# Substitutions in a nanobody against ThiJ

The target is the bacterial thiamine biosynthesis protein ThiJ.

Target sequence: MRVLFPLPTHDFDPTESSIPWRALVDAGHEVVFATPDGRPSHADDRIISGRGFALWRQFLRAGVHARDTYAEMAASDAFQHPLRYDDLDLKAFDGVVLTGGHAPGMKSYLESPIVQALVAEHMRAGKPVGAICHGVLVAARARDPQTGRSVLHGRKTTALTRAQELTAWALTGLWLGSYYRTYPKTVQDEVTEALASPDDFISGPFSIRREGPRKPGIGFVVRDRNYVSGRFYVDAYRFAEAYLDIIQTRAA

Starting nanobody, numbered sequentially rather than by an antibody scheme: QVQLVESVGGLVQPGDSLRLSCAASGPNFNSYHMAWFRQVPGKEREFVSHISRLGFTDYADSVEGRFTISRDSAKRTVYLQMNTLAPEDTAAYYCAANNGFNLYYADPSSYDSWGQGTLVTVSS

Predicted structure:
């Protein structure tokens, strides 16, 4: 299977990208990256280093396994030679993974009409679509050309919850300002507006506990047919598992 | 499904090295993720090391820098090179294999095939 990871110019989340990447590559699938200009991206430097999180660093910084996995992804040939957005063939892939990240560099990806059209084509074709955190905004903004509605209309989904987004902002806002607030409207509020009913947004249980190779946590995903979604980095491992299951079921 | 057989362990002195091997029988060795676990009587199996089907590795903190995992596709074998052994490394060592999802590779429940185990004793 050939799976596309569209990325912004920079600022994507290293956990939410590299953990699904590792699961797919380890299962023998091909991962292809795309960036707006075809140059390699790089992850959010604050999430990698922990710089600027002060006392919350152990809570907000990417974990060791995720940072090591990101370094392996970043060194890969596919990551170093991404496709350019303008060159994408919307039908050339077997699936798509929409990664998260909240810093302003994400806007080049979150606002791209080309990435939105790619998602719409995958949803139309019943091809695997995974979206985590802010990546769900891309799906919410992707329109079904026959209905004019979001491709998420009539689907159940999760995303970065209002509570999680506002808590991160409240803990860091005195010196990081709006770093955790990509847009004035929260991710959950925007995604919910795209759904057929507010009840189709599923928040899952509260958790800040990271998953890792030694510590299965309370990772939460929502699966609706070919579509799977997660909330943020605490869900990345469970999200990767669920997406891989969809991909491998179609390969059979 | 896959059958795993560990090499004979042994009794060694502190500071010594020992190499364990795990031979896999059955098809599709290259599709398996492999790991080593160890167990002291009365305790749960403890993660030692992991190697993915593509050769990505990880180690428990207690053995990192001292132990090295590797695999040989031609011989269908996984190795654990144990250097600078100490009395706390005394345990039964188990080889494990999984051909499914494996990001929880340090959790014993992720593995569907296990060797019989081999005893390594480091004298105190």
């Amino acid at each position: 299977m050939r799976v596309l990871f569209p990325l912004p110019t920079h600022d994507f989340d290293p956990t939410e990208s590299s953990i699904p990447w590792r699961a797919l590559v380890d299962a023998g699938h091909e991962v292809v990256f795309a960036t707006p200009d075809g140059r390699p991206s790089h992850a959010d430097d604050r999430i990698i280093s922990g710089r600027g999180f002060a006392l919350w660093r152990q809570f907000l910084r990417a974990g060791v396994h995720a940072r090591d996995t990101y370094a392996e992804m970043a060194a890969s040939d596919a990551f170093q030679h991404p496709l350019r957005y303008d060159d994408l063939d919307l039908k050339a892939f077997d699936g798509v993974v929409l990664t998260g990240g909240h810093a302003p560099g994400m806007k080049s990806y979150l606002e791209s009409p080309i990435v939105q059209a790619l998602v719409a084509e995958h949803m139309r074709a019943g091809k695997p679509v995974g979206a985590i955190c802010h990546g769900v905004l891309v799906a919410a903004r992707a329109r079904d050309p026959q209905t004019g509605r979001s491709v998420l209309h009539g689907r159940k989904t999760t995303a970065l919850t209002r509570a999680q987004e506002l808590t991160a902002w409240a803990l860091t806002g005195l010196w990081l300002g709006s770093y955790y607030r990509t847009y004035p409207k929260t991710v959950q509020d925007e995604v919910t507006e795209a759904l057929a009913s507010p009840d189709d947004f599923i928040s899952g249980p509260f958790s800040i506990r990271r998953e890792g190779p030694r510590k299965p946590g309370i990772g939460f995903v929502v699966r609706d047919r070919n579509y799977v979604s997660g909330r943020f980095y605490v869900d990345a491992y469970r999200f990767a598992e669920a997406y891989l299951d969809i991909i491998q079921t179609r390969a059979a | 499904q896959v059958q795993l057989v560990e090499s004979v362990g042994g009794l060694v002195q502190p500071g010594d090295s020992l190499r364990l091997s795990c031979a896999a029988s059955g098809p599709n060795f290259n599709s398996y993720h492999m790991a080593w676990f160890r167990q002291v009587p009365g305790k749960e199996r403890e993660f030692v090391s992991h190697i993915s089907r593509l050769g990505f590795t990880d180690y428990a903190d207690s053995v990192e820098g001292r132990f090295t995992i590797s695999r040989d596709s031609a011989k269908r074998t996984v190795y654990l090179q144990m250097n600078t052994l100490a009395p706390e490394d005394t345990a039964a060592y188990y080889c494990a294999a999984n051909n499914g999802f494996n990001l929880y590779y340090a959790d014993p429940s992720s593995y569907d095939s296990w060797g019989q185990g081999t005893l390594v004793t480091v004298s105190s």

Every structure and effect on binding described here comes from computation, not experiment.

## Mutant 1: F101V

Phe101, in the nanobody's CDR3 loop, rests against the target's Glu241 and Leu244. Replacing it with valine is predicted to impair binding. The mutant has no reliable pose, but valine is probably too short to cover this helical surface as the ring does.

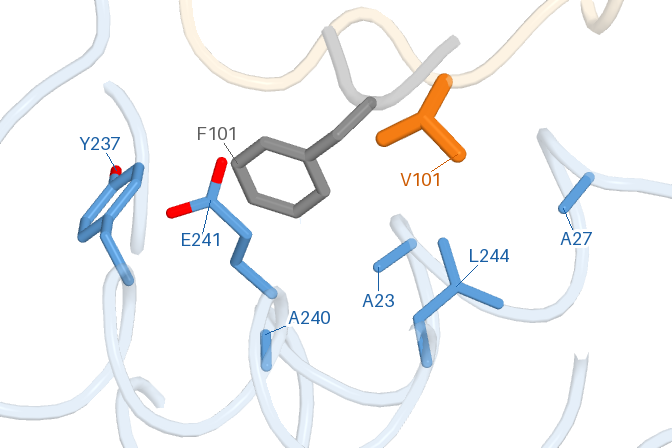
F101V near target Glu241 and Leu244, with the old side chain gray, the new one orange and target residues blue. Throughout, dashed lines are the polar contacts of just the one model drawn; the text follows the consensus of the predictions, so the two can differ.

## Mutant 2: D58Y

Asp58, in CDR2, forms a salt bridge with target Arg214. With tyrosine here, computed binding goes down. The new contacts are uncertain, though losing the charge pair is a plausible cost.

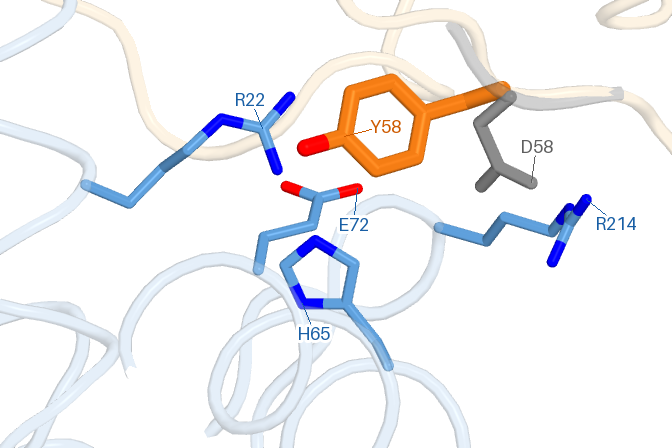
D58Y laid onto the earlier pose, with target Arg22, His65, Glu72 and Arg214.

## Mutant 3: Y104W

Tyr104 of CDR3 hydrogen-bonds to target Glu211 and lies against Pro216, Tyr237 and Arg238. Tryptophan is predicted to be neutral and is not adopted. It keeps only the Pro216 and Tyr237 contacts, so its broader ring may make up for the lost hydrogen bond.

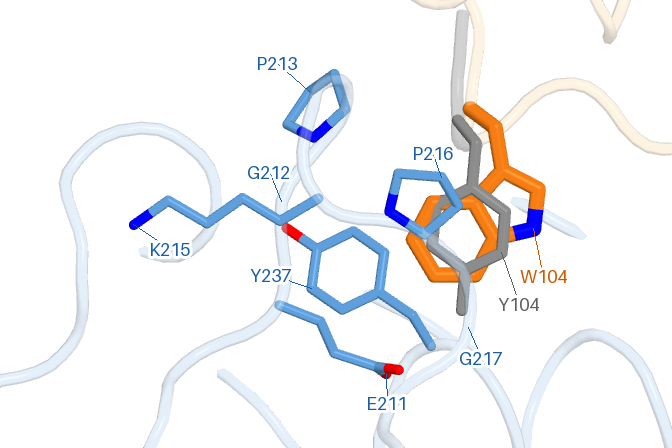
Y104W among target Glu211, Pro216 and Tyr237.

## Mutant 4: Y104M

Methionine now replaces the same tyrosine, beside target Pro216 and Tyr237. This mutant ranks worse, and its placement is unclear. The comparison with tryptophan suggests that the site prefers a flat aromatic ring to a flexible hydrophobic chain.

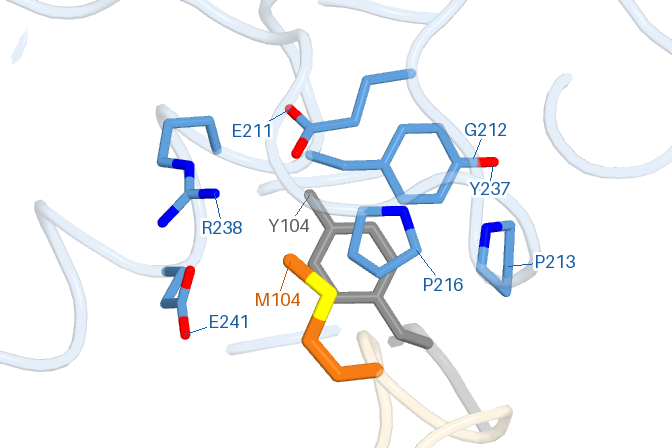
Y104M with target Glu211, Pro216, Tyr237 and Arg238.

## Mutant 5: L54A

Leu54, in CDR2, only grazes target Val25 and Asp26. Trimming it to alanine is predicted to improve binding, and this becomes the working design. Ala54 just brushes Asp26, while nearby binder Phe56 gains contacts with target Trp21 and Val25. Removing underused bulk may let the loop settle closer.

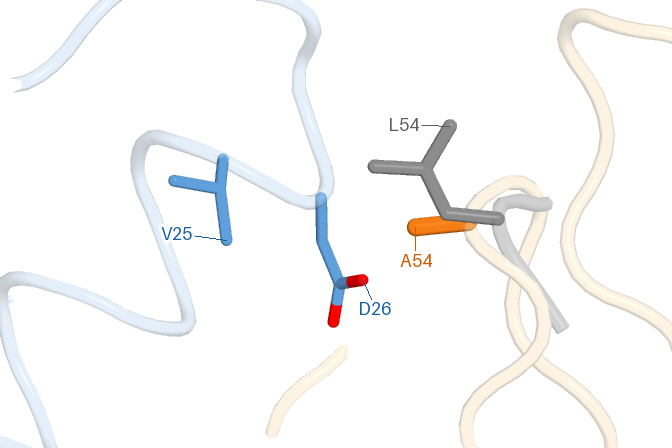
L54A beside target Val25 and Asp26.

## Mutant 6: F101V

In the working design, Phe101 touches target Ala240 and Glu241. With valine instead, the nanobody is predicted to bind far more weakly. No dependable structure emerges, but the result again suggests that this position needs the ring's reach.

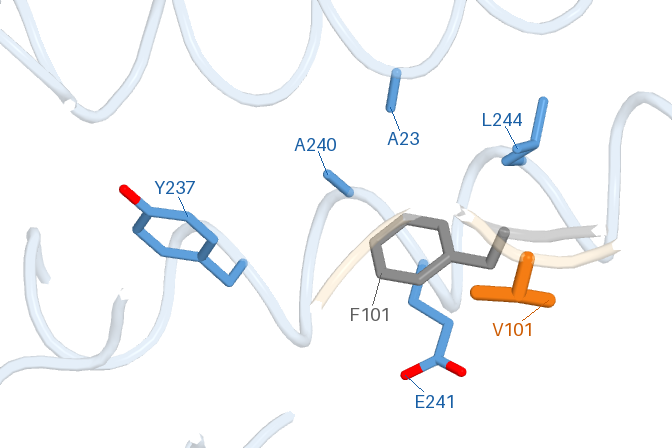
F101V laid onto the earlier pose, near target Ala240, Glu241 and Leu244.

## Mutant 7: L103P

Leu103 of CDR3 nestles among the target's helical residues Ile19, Arg22, Ala23 and Tyr237. Proline is predicted to be strongly deleterious. Its contacts cannot be assigned, but it likely leaves the space underfilled and may also distort the loop by restricting the backbone.

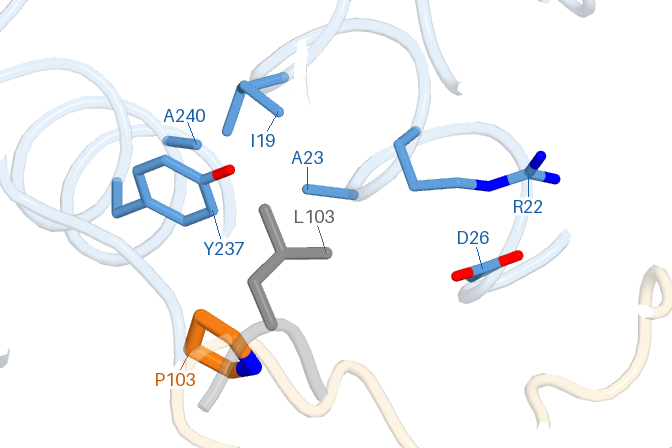
L103P among target Ile19, Arg22, Ala23 and Tyr237.

## Mutant 8: N102H

Asn102, also in CDR3, hydrogen-bonds to target Asp26. Computed binding goes down with histidine. The pose is unresolved; perhaps the bulkier ring cannot put a hydrogen-bond donor where the amide does.

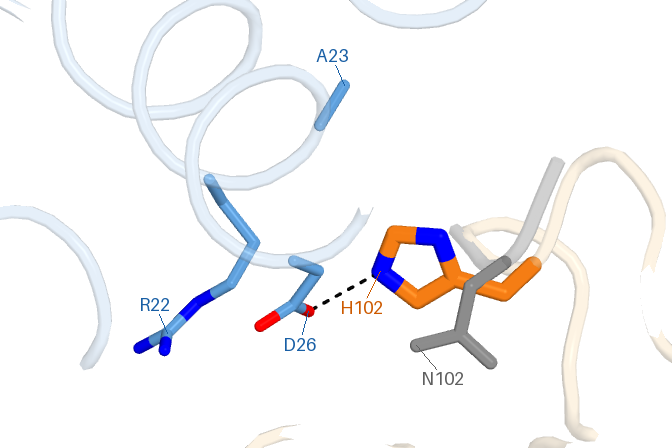
N102H near target Arg22, Ala23 and Asp26.

## Mutant 9: N99K/F101V

Asn99 of CDR3 has no steady target contact, whereas Phe101 meets target Ala240 and Glu241. Changing them to lysine and valine is predicted to impair binding and gives no trustworthy pose. The penalty is milder than for F101V alone in this design, so lysine may offset some of it.

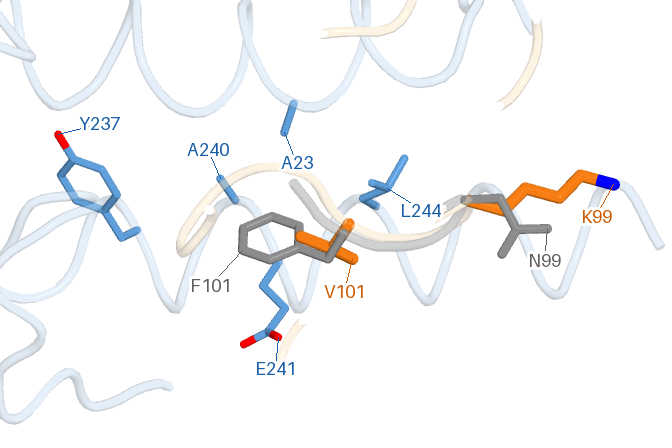
N99K/F101V with target Ala240, Glu241 and Leu244.

## Mutant 10: L103V

Valine shortens the Leu103 side chain that reaches target Ile19, Arg22, Ala23 and Tyr237. The mutant ranks far worse. Although it cannot be placed reliably, hydrophobicity alone seems insufficient: valine branches next to the backbone and probably falls short of these residues.

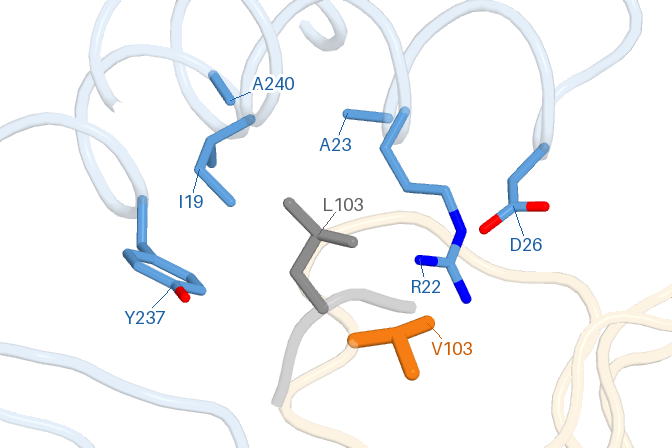
L103V laid onto the earlier pose, among target Ile19, Arg22, Ala23 and Tyr237.

## Mutant 11: F56H/F101V

Phe56 of CDR2 contacts target Trp21, Arg22, Val25, Asp26 and Glu72, while Phe101 contacts target Ala240 and Glu241. The double substitution is predicted to be deleterious.

His56 only skims target Asp68, and Val101 touches target Ala23 and Leu244. Binder Ser52 loses its hydrogen bond to Asp26, and binder Leu103 its contact with Arg22. Reduced packing may explain the drop, but histidine need not be to blame, since F101V alone costs more.

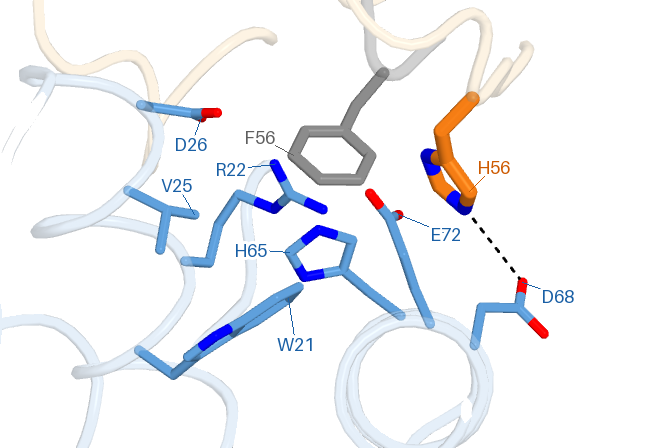
F56H with target Trp21, Arg22, Asp26, Asp68 and Glu72.

## Mutant 12: F101D

Aspartate replaces the Phe101 ring beside target Ala240 and Glu241. Computed binding goes down sharply. No reliable pose is available, but the short, negative side chain probably sacrifices packing and repels Glu241.

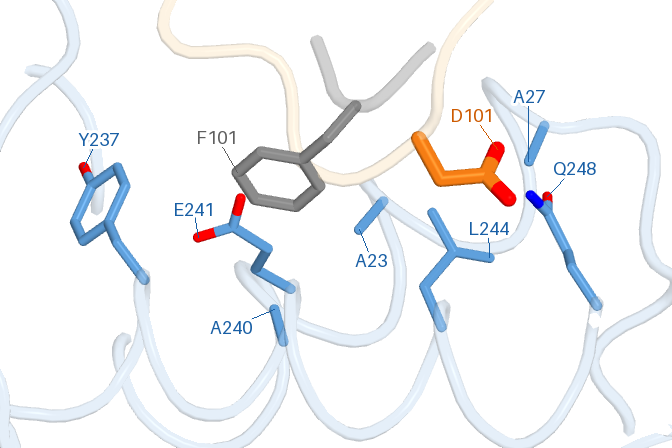
F101D laid onto the earlier pose, near target Ala240, Glu241 and Leu244.

## Mutant 13: F56H/D58Y

The working design still carries only L54A. Its Phe56 lies across target Trp21, Arg22, Val25, Asp26 and Glu72, while its Asp58, no longer salt-bridged, merely grazes target His65 and Pro213. With histidine and tyrosine, the nanobody is predicted to bind far more tightly, and both substitutions are kept.

His56 hydrogen-bonds to target Arg22 and Tyr58 to target Asp26, and both rings lean on Asp26. That aspartate gives up its contact with binder His33 and its earlier hydrogen bonds with Ser52 and Arg53. In exchange it gains packing from Ser52 and a backbone-to-backbone hydrogen bond with Ala54. Binder Arg53 now bonds to target Gln248.

CDR2 appears to reseat itself, with polar rings suiting this charged patch. Each substitution has appeared in a worse-ranking mutant, so the gain may depend on their pairing or on L54A; neither can be credited alone.

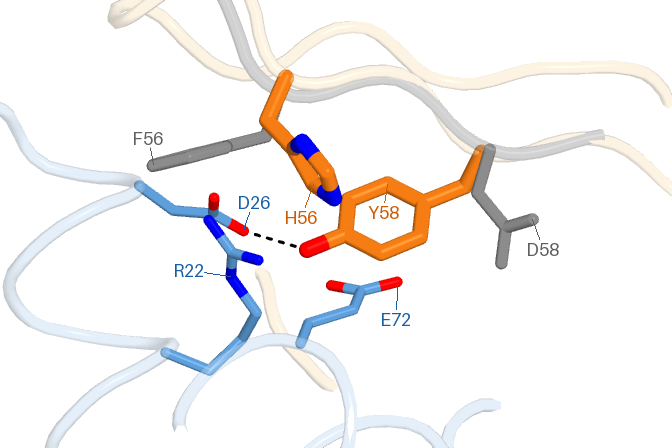
F56H/D58Y with target Arg22, Asp26 and Glu72, the old binder laid onto the new pose.

## Mutant 14: S52L

Ser52 of CDR2 now sits against target Asp26 and hydrogen-bonds to its backbone. Leucine is predicted to impair binding severely. It still touches Asp26, but its side chain cannot hydrogen-bond. Binder Ala54 also loses its hold on Asp26, and Arg53 its bond to target Gln248. The extra bulk likely pushes CDR2 away, outweighing new CDR3 contacts with target Arg238 and His65.

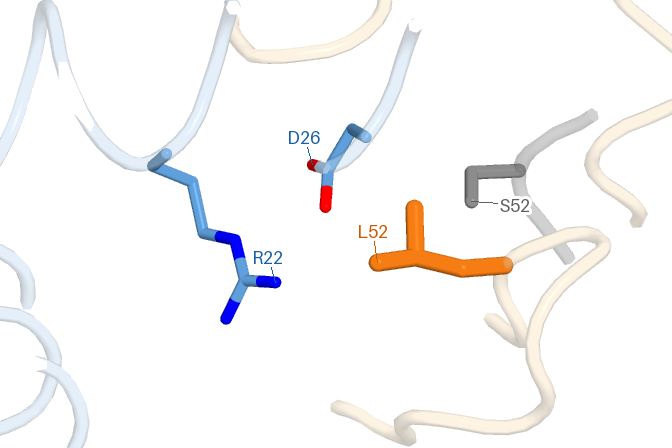
S52L beside target Arg22 and Asp26.

## Mutant 15: N102A/P108V

Asn102 touches and hydrogen-bonds to target Asp26; Pro108, further along CDR3, makes no lasting target contact. The double mutant ranks worse. Ala102 scarcely reaches Asp26, and Val108 finds no steady partner. Binder Tyr58 loses its packing against Asp26, and Arg53 its bond to target Gln248. The missing amide is the likelier cause, though removing proline could also loosen the loop.

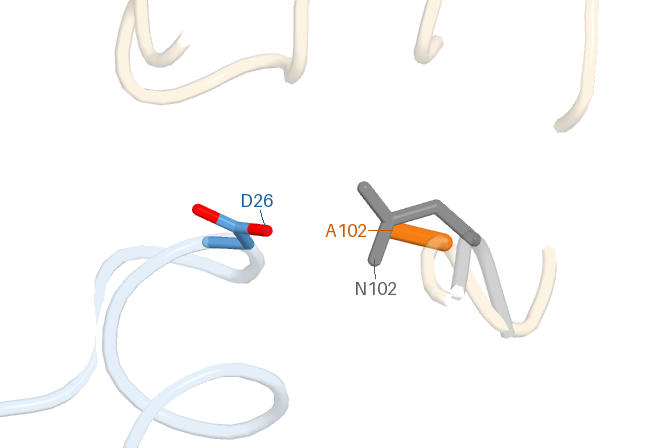
N102A beside target Asp26.

## Mutant 16: L103Y

Tyrosine takes the place of Leu103 among target Ile19, Arg22, Ala23 and Tyr237. The nanobody is predicted to bind much more weakly, with no clear pose. The ring is probably too large, which, together with the proline and valine results, suggests a space closely matched to leucine.

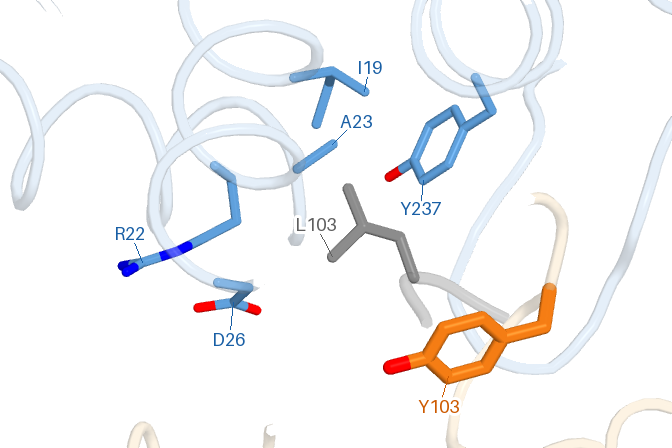
L103Y laid onto the earlier pose, among target Ile19, Arg22, Ala23 and Tyr237.

## Mutant 17: N99K

Asn99 still has no steady partner on the target. Lysine here is predicted to be beneficial and joins the working design. Binder Phe101 gains contact with target Leu244, while Arg53 loses its bond to target Gln248. Lys99 itself makes no steady target contact, so the contacts do not clearly explain the gain. An effect on loop shape or longer-range charge attraction is possible.

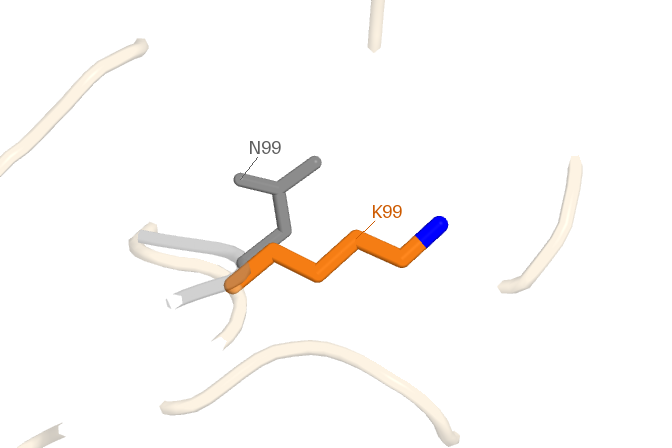
N99K, with no target residue close enough to be drawn.

## The resulting design: L54A/F56H/D58Y/N99K

The best design carries L54A/F56H/D58Y/N99K. It ranks far better than the starting nanobody, and its interface is confidently predicted.

Final sequence: QVQLVESVGGLVQPGDSLRLSCAASGPNFNSYHMAWFRQVPGKEREFVSHISRAGHTYYADSVEGRFTISRDSAKRTVYLQMNTLAPEDTAAYYCAANKGFNLYYADPSSYDSWGQGTLVTVSS

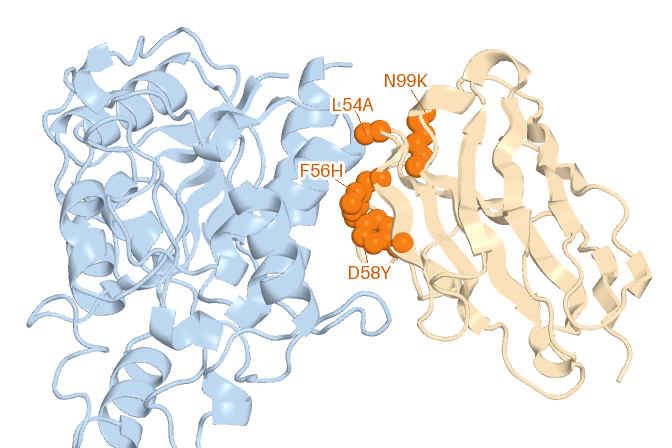
The final complex, with the target pale blue, the binder pale orange and the substituted side chains as orange spheres.

## What ThiJ wants from a binder

The predictions favor a CDR3 that fits closely against the target's helices. Position 101 is best served by a large hydrophobic ring, covering target Ala23, Tyr237, Ala240, Glu241 and Leu244, and position 103 by leucine. Position 104 prefers an aromatic residue, with tyrosine adding hydrogen bonds to target Glu211 and Arg238. Binder Tyr105, Ala106 and Asp107 line the target loop from Pro213 to Pro216, although their preferences are untested.

They also favor polar partners around target Asp26, supplied by binder Asn102, Tyr58 and the Ala54 backbone. His56, introduced together with Tyr58, hydrogen-bonds to target Arg22 and Glu72. Small residues at binder positions 52 and 54 seem to let CDR2 approach, and lysine at 99 appears to help indirectly.

The predictions argue against short or acidic residues at 101, proline, valine or tyrosine at 103, methionine at 104, bulk at 52, and giving up the amide at 102.